# Side-chain swaps in an antibody Fv against holo-[acyl-carrier-protein] synthase

A lone histidine stands out in the largely helical, arginine-rich site on the target, holo-[acyl-carrier-protein] synthase. The binder is an antibody Fv, numbered sequentially along each chain. All structures and binding outcomes here are computational estimates, and none has been measured.

Target: MPGPGKVSVGIDVVDLDRFEDLLKRHGERAKNRFFTPYERNYCEGWKGGEFACFAGKFAAKEAFLKALGTGLAYGIRWKDIEVRNDKRGTPYLELSGKASALLGGRKVAVSISHSKSTAVAVSMIFPSH

Starting design: VH: QVQLVQSGAEVKKPGASVKVSCKASGYTSRFKEDSWVRQAPGQGIEWMGWIFPYVDDTNYAQKVQGRVTMTTDRSTSTAYMDLRSLRSDDTAVYYCARFFYNISAISSGGPNIEVWGQGTTVTVSS VL: DVVMTQSPLSLPVTLGQPASISCRSSQSVLLNNYNNNLNWFQQRPGQSPRRLIYKVSNRASGVPDRFSGSGSGTDFTLKISRVEAEDVGFYYCMQEGRSSNTFGGGTKVEIK

Computed backbone of the complex, before any changes:
Amino acid sequence: MPGPGKVSVGIDVVDLDRFEDLLKRHGERAKNRFFTPYERNYCEGWKGGEFACFAGKFAAKEAFLKALGTGLAYGIRWKDIEVRNDKRGTPYLELSGKASALLGGRKVAVSISHSKSTAVAVSMIFPSH
Amino acid sequence: QVQLVQSGAEVKKPGASVKVSCKASGYTSRFKEDSWVRQAPGQGIEWMGWIFPYVDDTNYAQKVQGRVTMTTDRSTSTAYMDLRSLRSDDTAVYYCARFFYNISAISSGGPNIEVWGQGTTVTVSS
Amino acid sequence: DVVMTQSPLSLPVTLGQPASISCRSSQSVLLNNYNNNLNWFQQRPGQSPRRLIYKVSNRASGVPDRFSGSGSGTDFTLKISRVEAEDVGFYYCMQEGRSSNTFGGGTKVEIK
């Protein structure tokens, strides 16, 4: 059971060129493994920034898994961690499957930023009240 | 230090099949691609195919399409190349190579890694 | 179905002198949907192949800086600025794409 007042934090940094190489080489199969249809539609609409968008969402999923303390384990799938965007473009997570089960009722936040060569994400998990 | 060790030499008759193994030691990564090439005696290098098992993605050279199957066993870090309906012109040294994607900018550090096996001689003769 | 044509097929060289190997592709290496890489491989006598150059001009890890690659479109070159005894062997260009990968026929480098 989660303890009161405990905040968990994860951070991840993704090399844009290396991630782009993987996605271009393995195409639809790689995109389908890592990303939901929603995430794909969102990033593929980023003219000139598709791979940076994907790298940011991948970094967000990794950051969440670090905050959760599990990594990609316990039956968690990449698609169980959906990175969505509100009307202003602010990212937030929607969890399903094993990721949701392990999160429990706790709240989660995420933030994503890019440089020319990297995508970085941070995720925080807040205790239940 | 990563090494790829391939299975030993094989002598086969036409019409048989051969399955070559390629096992990694010392290094594990979730994003890896296995490639196979071959080299007939006195000839250049011929690409046979690759497999990226993390997303079940494969690609085989047209010349061997329909006769080759590439698989992996992730629990043993072993790749396999199964070539069927062998012909005398399949006589060659078969090489595996493993390419490791390193997509993190921080956590693993360092560049992508590529390692080659020592080769497996397959002889097809009557 | 990209065909890679190398020249020369045999390249006798003098130690310490430069060497140059050409590779021509039947189709442009600059393709739309996939990473198409022009690579150079070395195979020393009795050894497995080794990637020297990827994406036309990038040296693979551990490759000496006397090796360089250049070119674009359909014409590519591998240069060895100062040939050493360990550079003896075969050199192959290779076009790498999603739907096909093809090697050139090879160039034998040997010391005069």

Initially, heavy-chain CDR-H1 and CDR-H2 surround target His26, while CDR-H3 runs along target Val13, Asp15 and Arg18. Each round modifies the parent sequence, meaning the best design so far.

## Round 1: heavy-chain Tyr101 to Thr, light-chain Asn35 to Ser

Heavy-chain Tyr101 rests against target Leu22, and light-chain Asn35 grazes target Asp21, Lys24 and Arg25. Predicted binding strength for the variant seems level with the parent sequence, which is retained. Neither replacement makes a lasting contact, but new packing by heavy-chain Phe52 against target Leu22 may compensate.

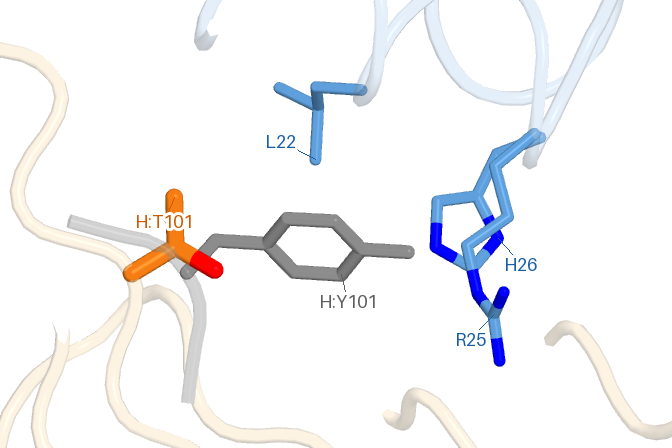
Heavy-chain Tyr101 (gray) to Thr (orange), with target Leu22, Arg25 and His26 (blue). Only one of the repeated predictions is pictured each time, with dashes for its possible hydrogen bonds; a bond that most other predictions lack is treated as absent in the text.

## Round 2: heavy-chain Tyr54 to Phe

Tyr54 lies against target Arg33, Phe34 and Trp78, hydrogen-bonding to the last. With Phe installed, the Fv is expected to prove an equivalent binder, and the swap is set aside. Phe keeps the other contacts but loses Trp78, suggesting that the hydroxyl contributes little.

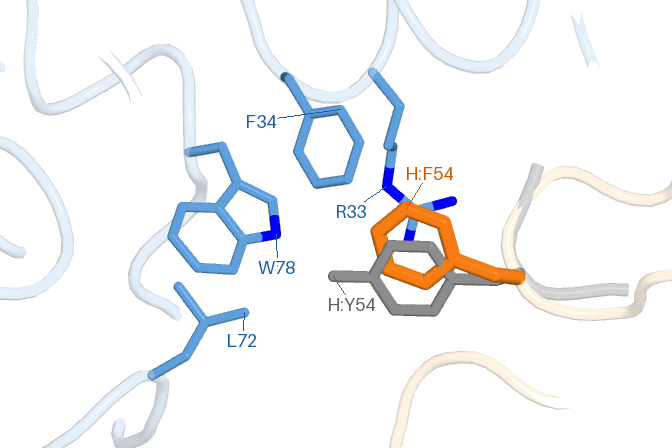
Heavy-chain Tyr54 to Phe, with target Arg33, Phe34 and Trp78.

## Round 3: heavy-chain Asn112 to Asp

Asn112 only brushes target Arg18. With this swap, computed binding goes down sharply, and the parent sequence stands. The variant cannot be placed reliably, so contacts do not explain why an acid fares poorly near an arginine.

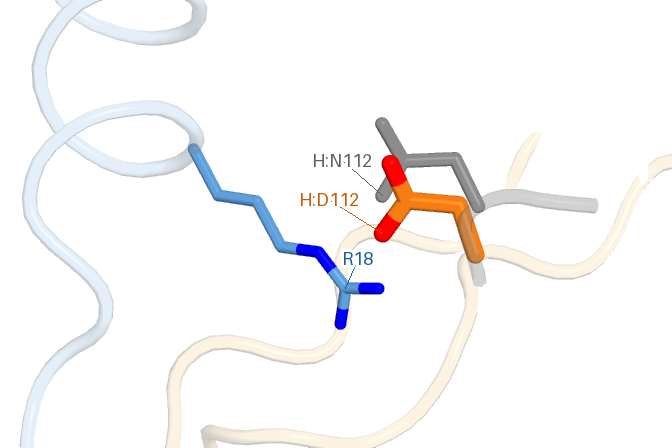
Heavy-chain Asn112 to Asp, with target Arg18.

## Round 4: heavy-chain Tyr54 to Ser and Gly110 to Ser

Besides its ring contacts, Tyr54 makes a backbone hydrogen bond to target Arg33, as Gly110 does to target Arg18. The pair reads as a non-event for predicted binding and is not kept. Both backbone bonds survive, and heavy-chain Val55 now reaches target Phe34, perhaps covering for the missing ring.

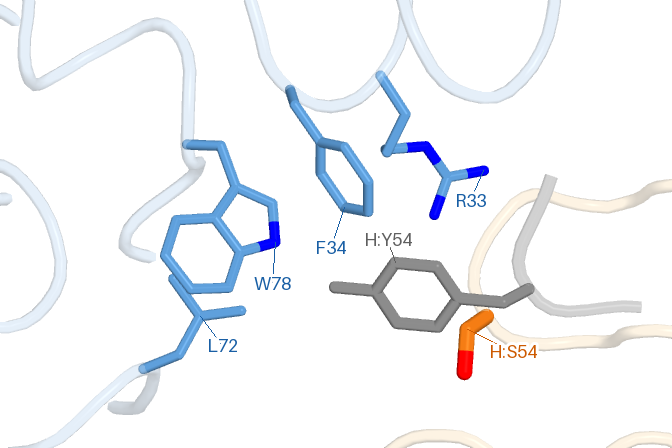
Heavy-chain Tyr54 to Ser, with target Arg33, Phe34 and Trp78.

## Round 5: heavy-chain Phe52 to His and Gly110 to Ala

Phe52 leans on target His26, and the Gly110 backbone bonds to target Arg18. If both swaps are made, the target is predicted to find the Fv a much looser partner, so they are dropped. No dependable structure emerges. Since position 110 accepted Ser, the more polar ring at 52 is the likelier cause, though neither swap is isolated.

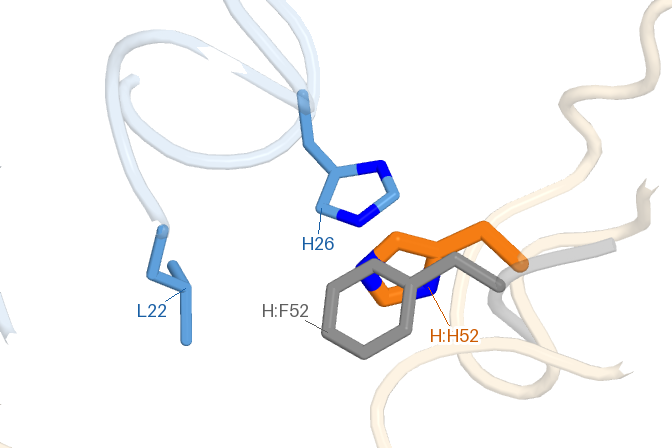
Heavy-chain Phe52 to His, laid onto the earlier pose, with target Leu22 and His26.

## Round 6: heavy-chain Asn102 to Trp

Asn102 makes a backbone hydrogen bond to target Arg18. Modelled binding strength for the Trp variant seems lower than for the parent sequence, which stays. Its placement is uncertain, but the bulky indole may disturb the fit of CDR-H3.

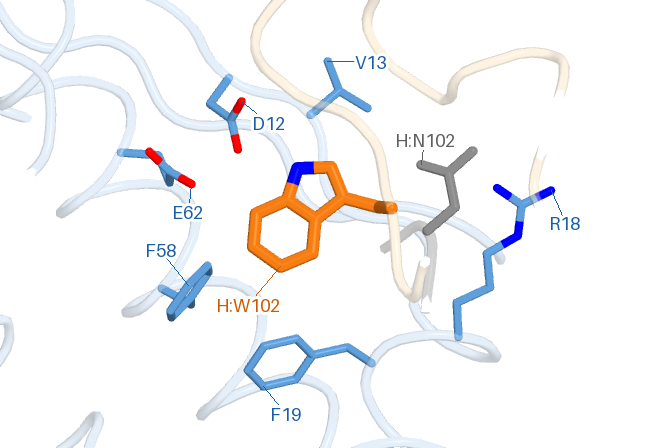
Heavy-chain Asn102 to Trp, with target Val13, Arg18, Phe19 and Phe58.

## Round 7: light-chain Asn33 to Ser and Asn35 to Lys

Both asparagines skim target Lys24, and Asn35 also approaches target Asp21 and Arg25. With these swaps installed, the Fv is predicted to prove a superior binder, and it becomes the parent sequence. Ser33 remains marginal, while Lys35 lies against target Arg25. That packing may outweigh the repulsion between like charges, but neither swap can be credited alone.

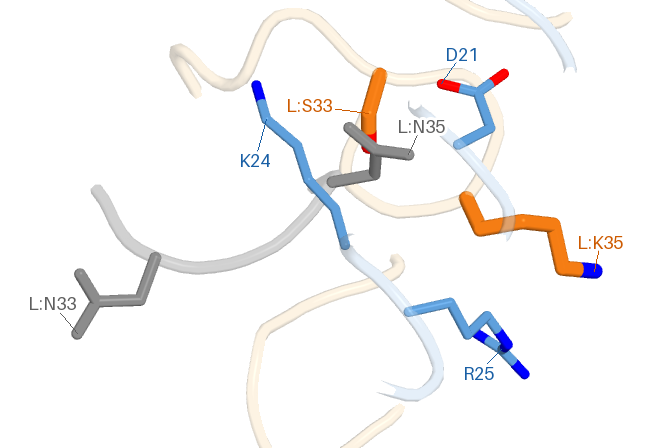
Light-chain Asn35 to Lys and Asn33 to Ser, the old binder laid onto the new pose, with target Asp21, Lys24 and Arg25.

## Round 8: heavy-chain Glu33 to Leu and Phe52 to Ser

Glu33 forms a salt bridge with target Arg25 and a hydrogen bond with target His26, which Phe52 also contacts. Here predicted binding goes down steeply, and the pair is discarded. Leu still touches the arginine but cannot make either polar bond, and Ser scarcely reaches the histidine. Either loss could be responsible.

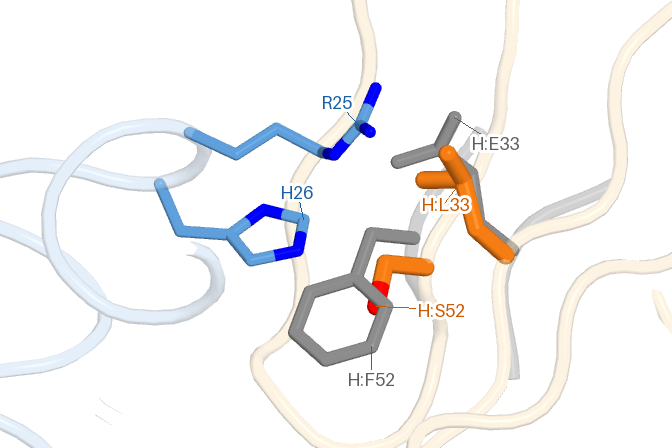
Heavy-chain Glu33 to Leu and Phe52 to Ser, with target Arg25 and His26.

## Round 9: heavy-chain Val55 to Ile

Val55 sits against target Arg29 and Arg33. The swap amounts to a large loss for computed binding, so Val stays. Ile contacts target His26, Ala30, Arg33 and Phe34 but leaves Arg29. Its extra carbon may shift a closely fitted loop.

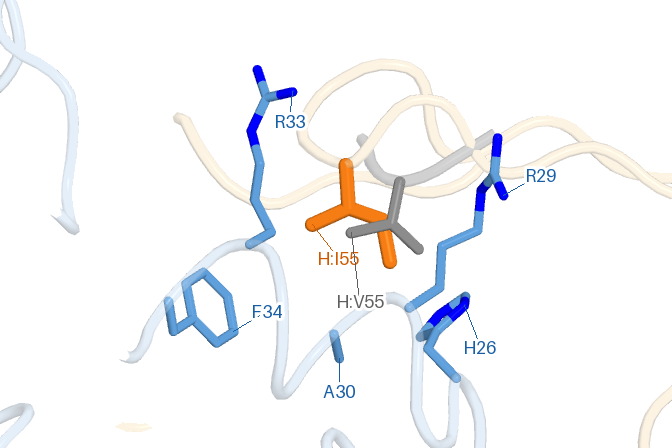
Heavy-chain Val55 to Ile, with target His26, Arg29, Ala30, Arg33 and Phe34.

## Round 10: heavy-chain Ile103 to Gln

Ile103 nestles among target Arg18, Phe19 and Phe58 and pairs backbones with target Asp15. If Gln is introduced, the target is expected to find a far looser partner, and the swap is rejected. No reliable pose results, plausibly because a polar amide suits this aromatic patch poorly.

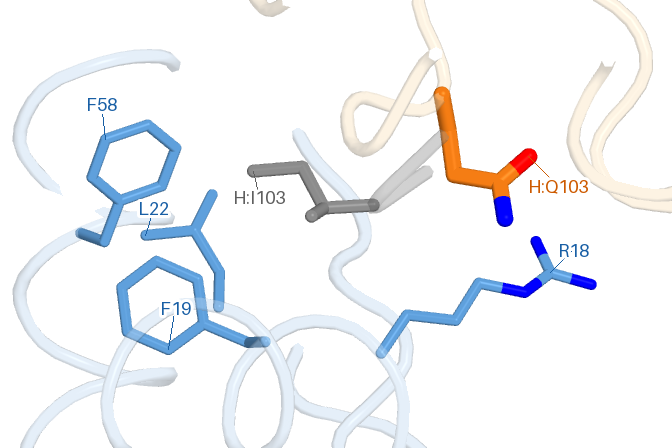
Heavy-chain Ile103 to Gln, laid onto the earlier pose, with target Arg18, Phe19, Leu22 and Phe58.

## Round 11: heavy-chain Tyr101 to Gly and Asn102 to Ala

Tyr101 now covers target Leu22 and hydrogen-bonds to target His26, while the Asn102 backbone engages target Arg18. Predicted binding strength seems far lower than for the parent sequence, which is kept. The variant has no trustworthy pose. Thr was tolerated at 101 earlier, so glycine's flexibility or the loss of Asn102 may matter more than the ring.

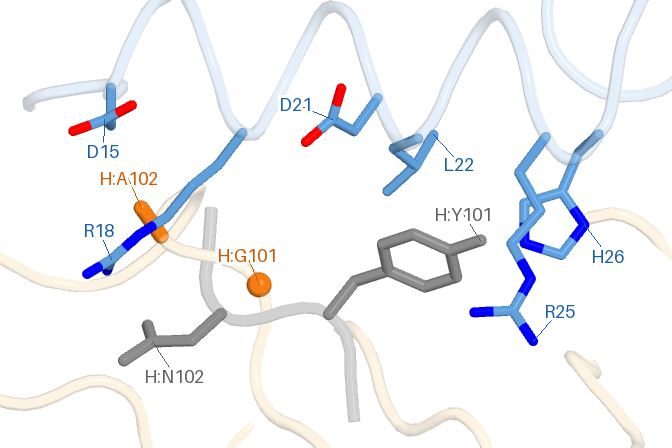
Heavy-chain Tyr101 to Gly and Asn102 to Ala, with target Arg18, Leu22 and His26.

## Round 12: heavy-chain Glu33 to Asn and Ile103 to Thr

Glu33 pairs with target Arg25, and Ile103 meets target Phe19 and Phe58. With both swaps installed, the Fv is predicted to be a greatly inferior binder, and neither is kept. Its position is unresolved. Lost charge and reduced hydrophobic bulk are both plausible causes.

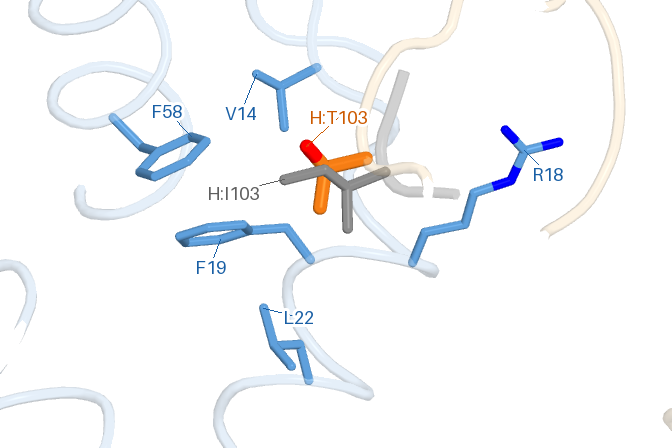
Heavy-chain Ile103 to Thr, with target Arg18, Phe19 and Phe58.

## Round 13: heavy-chain Ser107 to Asp, light-chain Ser99 to Arg

Neither serine touches the target consistently. For this pair, modelled binding goes up, and both swaps enter the parent sequence. Light-chain Arg99 hydrogen-bonds to the backbone of target Arg25, while heavy-chain Asp107 has no stable partner. The long reach of Arg may explain the gain, although an indirect effect of Asp remains possible.

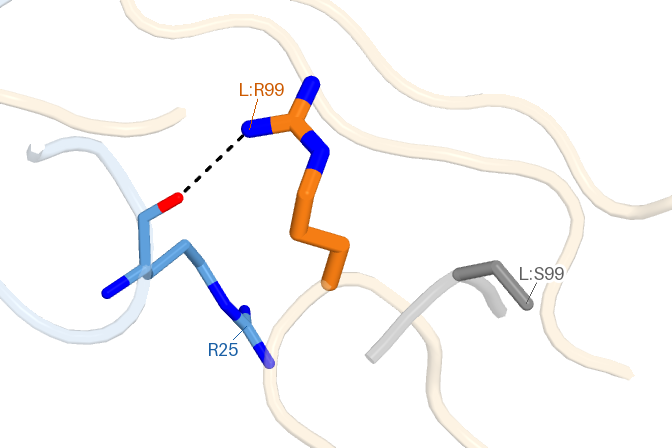
Light-chain Ser99 to Arg, with target Arg25.

## Round 14: heavy-chain Ala105 to Leu

Ala105 pairs backbones with target Val13. The swap appears neutral for predicted binding and is not adopted. Leu preserves that bond and adds packing against target Val13 and Asp15, suggesting that the backbone matters more here than side-chain size.

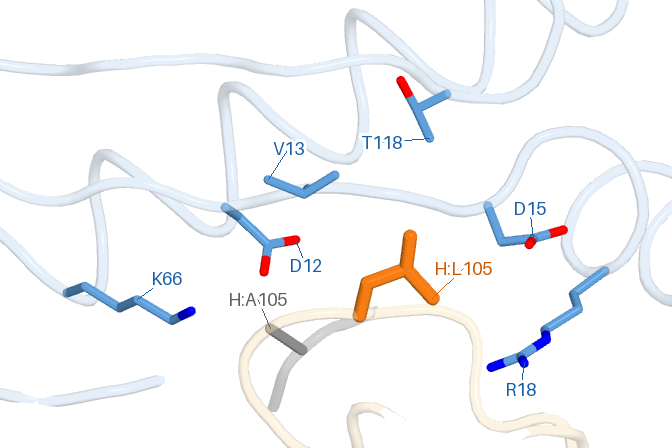
Heavy-chain Ala105 to Leu, with target Asp12, Val13 and Asp15.

## Round 15: light-chain Asn101 to Asp

Asn101 hydrogen-bonds to target Arg25. If Asp is engineered in, the target is predicted to find the Fv a tighter partner, and the swap is carried forward. Asp forms a salt bridge with that arginine, while light-chain Glu96 loses its own. The new carboxylate may be better placed.

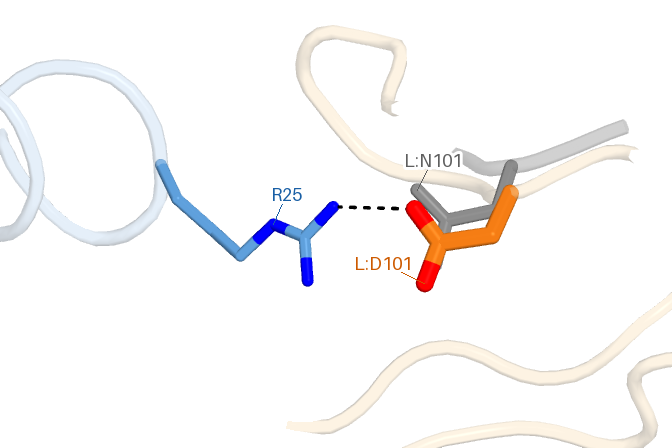
Light-chain Asn101 to Asp, with target Arg25.

## Round 16: heavy-chain Tyr54 to Glu and Asp57 to His

Tyr54 contacts target Arg33, Phe34 and Trp78, and Asp57 contacts target His26 and Arg29. Computed binding strength seems lower than for the parent sequence, which is retained. Both replacements keep those partners, but contacts vanish elsewhere, including the bond from light-chain Arg99 to target Arg25. This suggests a wider shift, attributable to neither swap alone.

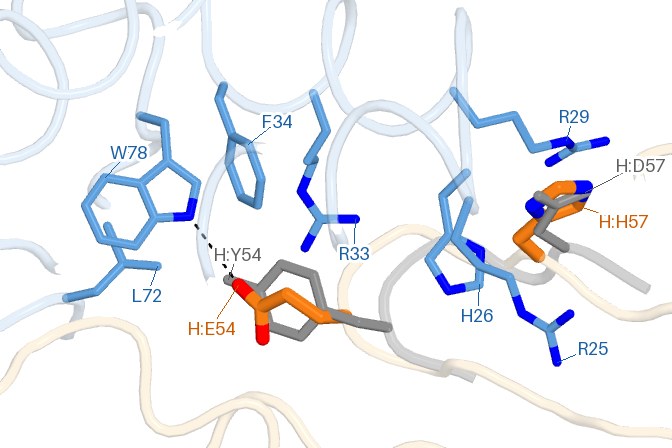
Heavy-chain Tyr54 to Glu and Asp57 to His, with target His26, Arg29, Arg33, Phe34 and Trp78.

## Final design and target preferences

The best design arises in round 15 and is predicted to bind far better than the start, with a confidently modelled interface. It carries heavy-chain Ser107 to Asp and light-chain Asn33 to Ser, Asn35 to Lys, Ser99 to Arg and Asn101 to Asp.

Final design: VH: QVQLVQSGAEVKKPGASVKVSCKASGYTSRFKEDSWVRQAPGQGIEWMGWIFPYVDDTNYAQKVQGRVTMTTDRSTSTAYMDLRSLRSDDTAVYYCARFFYNISAIDSGGPNIEVWGQGTTVTVSS VL: DVVMTQSPLSLPVTLGQPASISCRSSQSVLLNSYKNNLNWFQQRPGQSPRRLIYKVSNRASGVPDRFSGSGSGTDFTLKISRVEAEDVGFYYCMQEGRRSDTFGGGTKVEIK

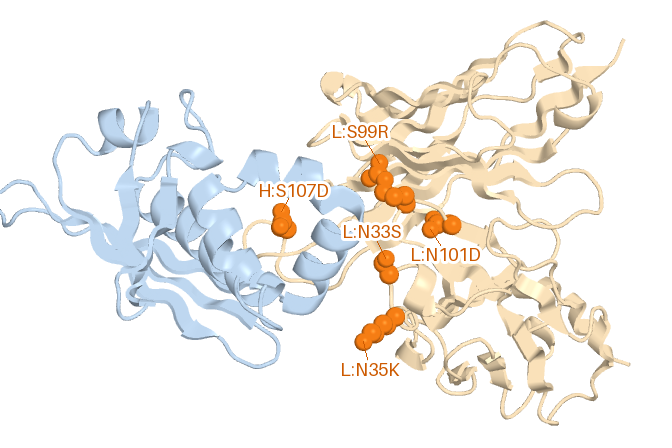
The final complex, with the target pale blue, the binder pale orange and side chains that differ from the start as orange spheres.

The predictions favor preserving the hydrophobic heavy-chain contacts: Ile103 against target Phe19 and Phe58, Val55 beside target Arg29 and Arg33, and probably Phe52 against target Leu22 and His26. Heavy-chain Phe31 and Trp50 add aromatic packing but are untested. Heavy-chain positions 54 and 105 accept some substitutions that keep their backbone hydrogen bonds.

Around target Arg25, the predictions favor acids at heavy-chain 33 and light-chain 101, and possibly long side chains at light-chain 35 and 99. Every predicted gain includes a light-chain swap that engages this arginine.

In the heavy chain, the predictions disfavor polar residues at 103, extra bulk at 55 or 102, Asp at 112, and trimming 101 and 102 together. Added contact or a nearby opposite charge does not by itself ensure better predicted binding.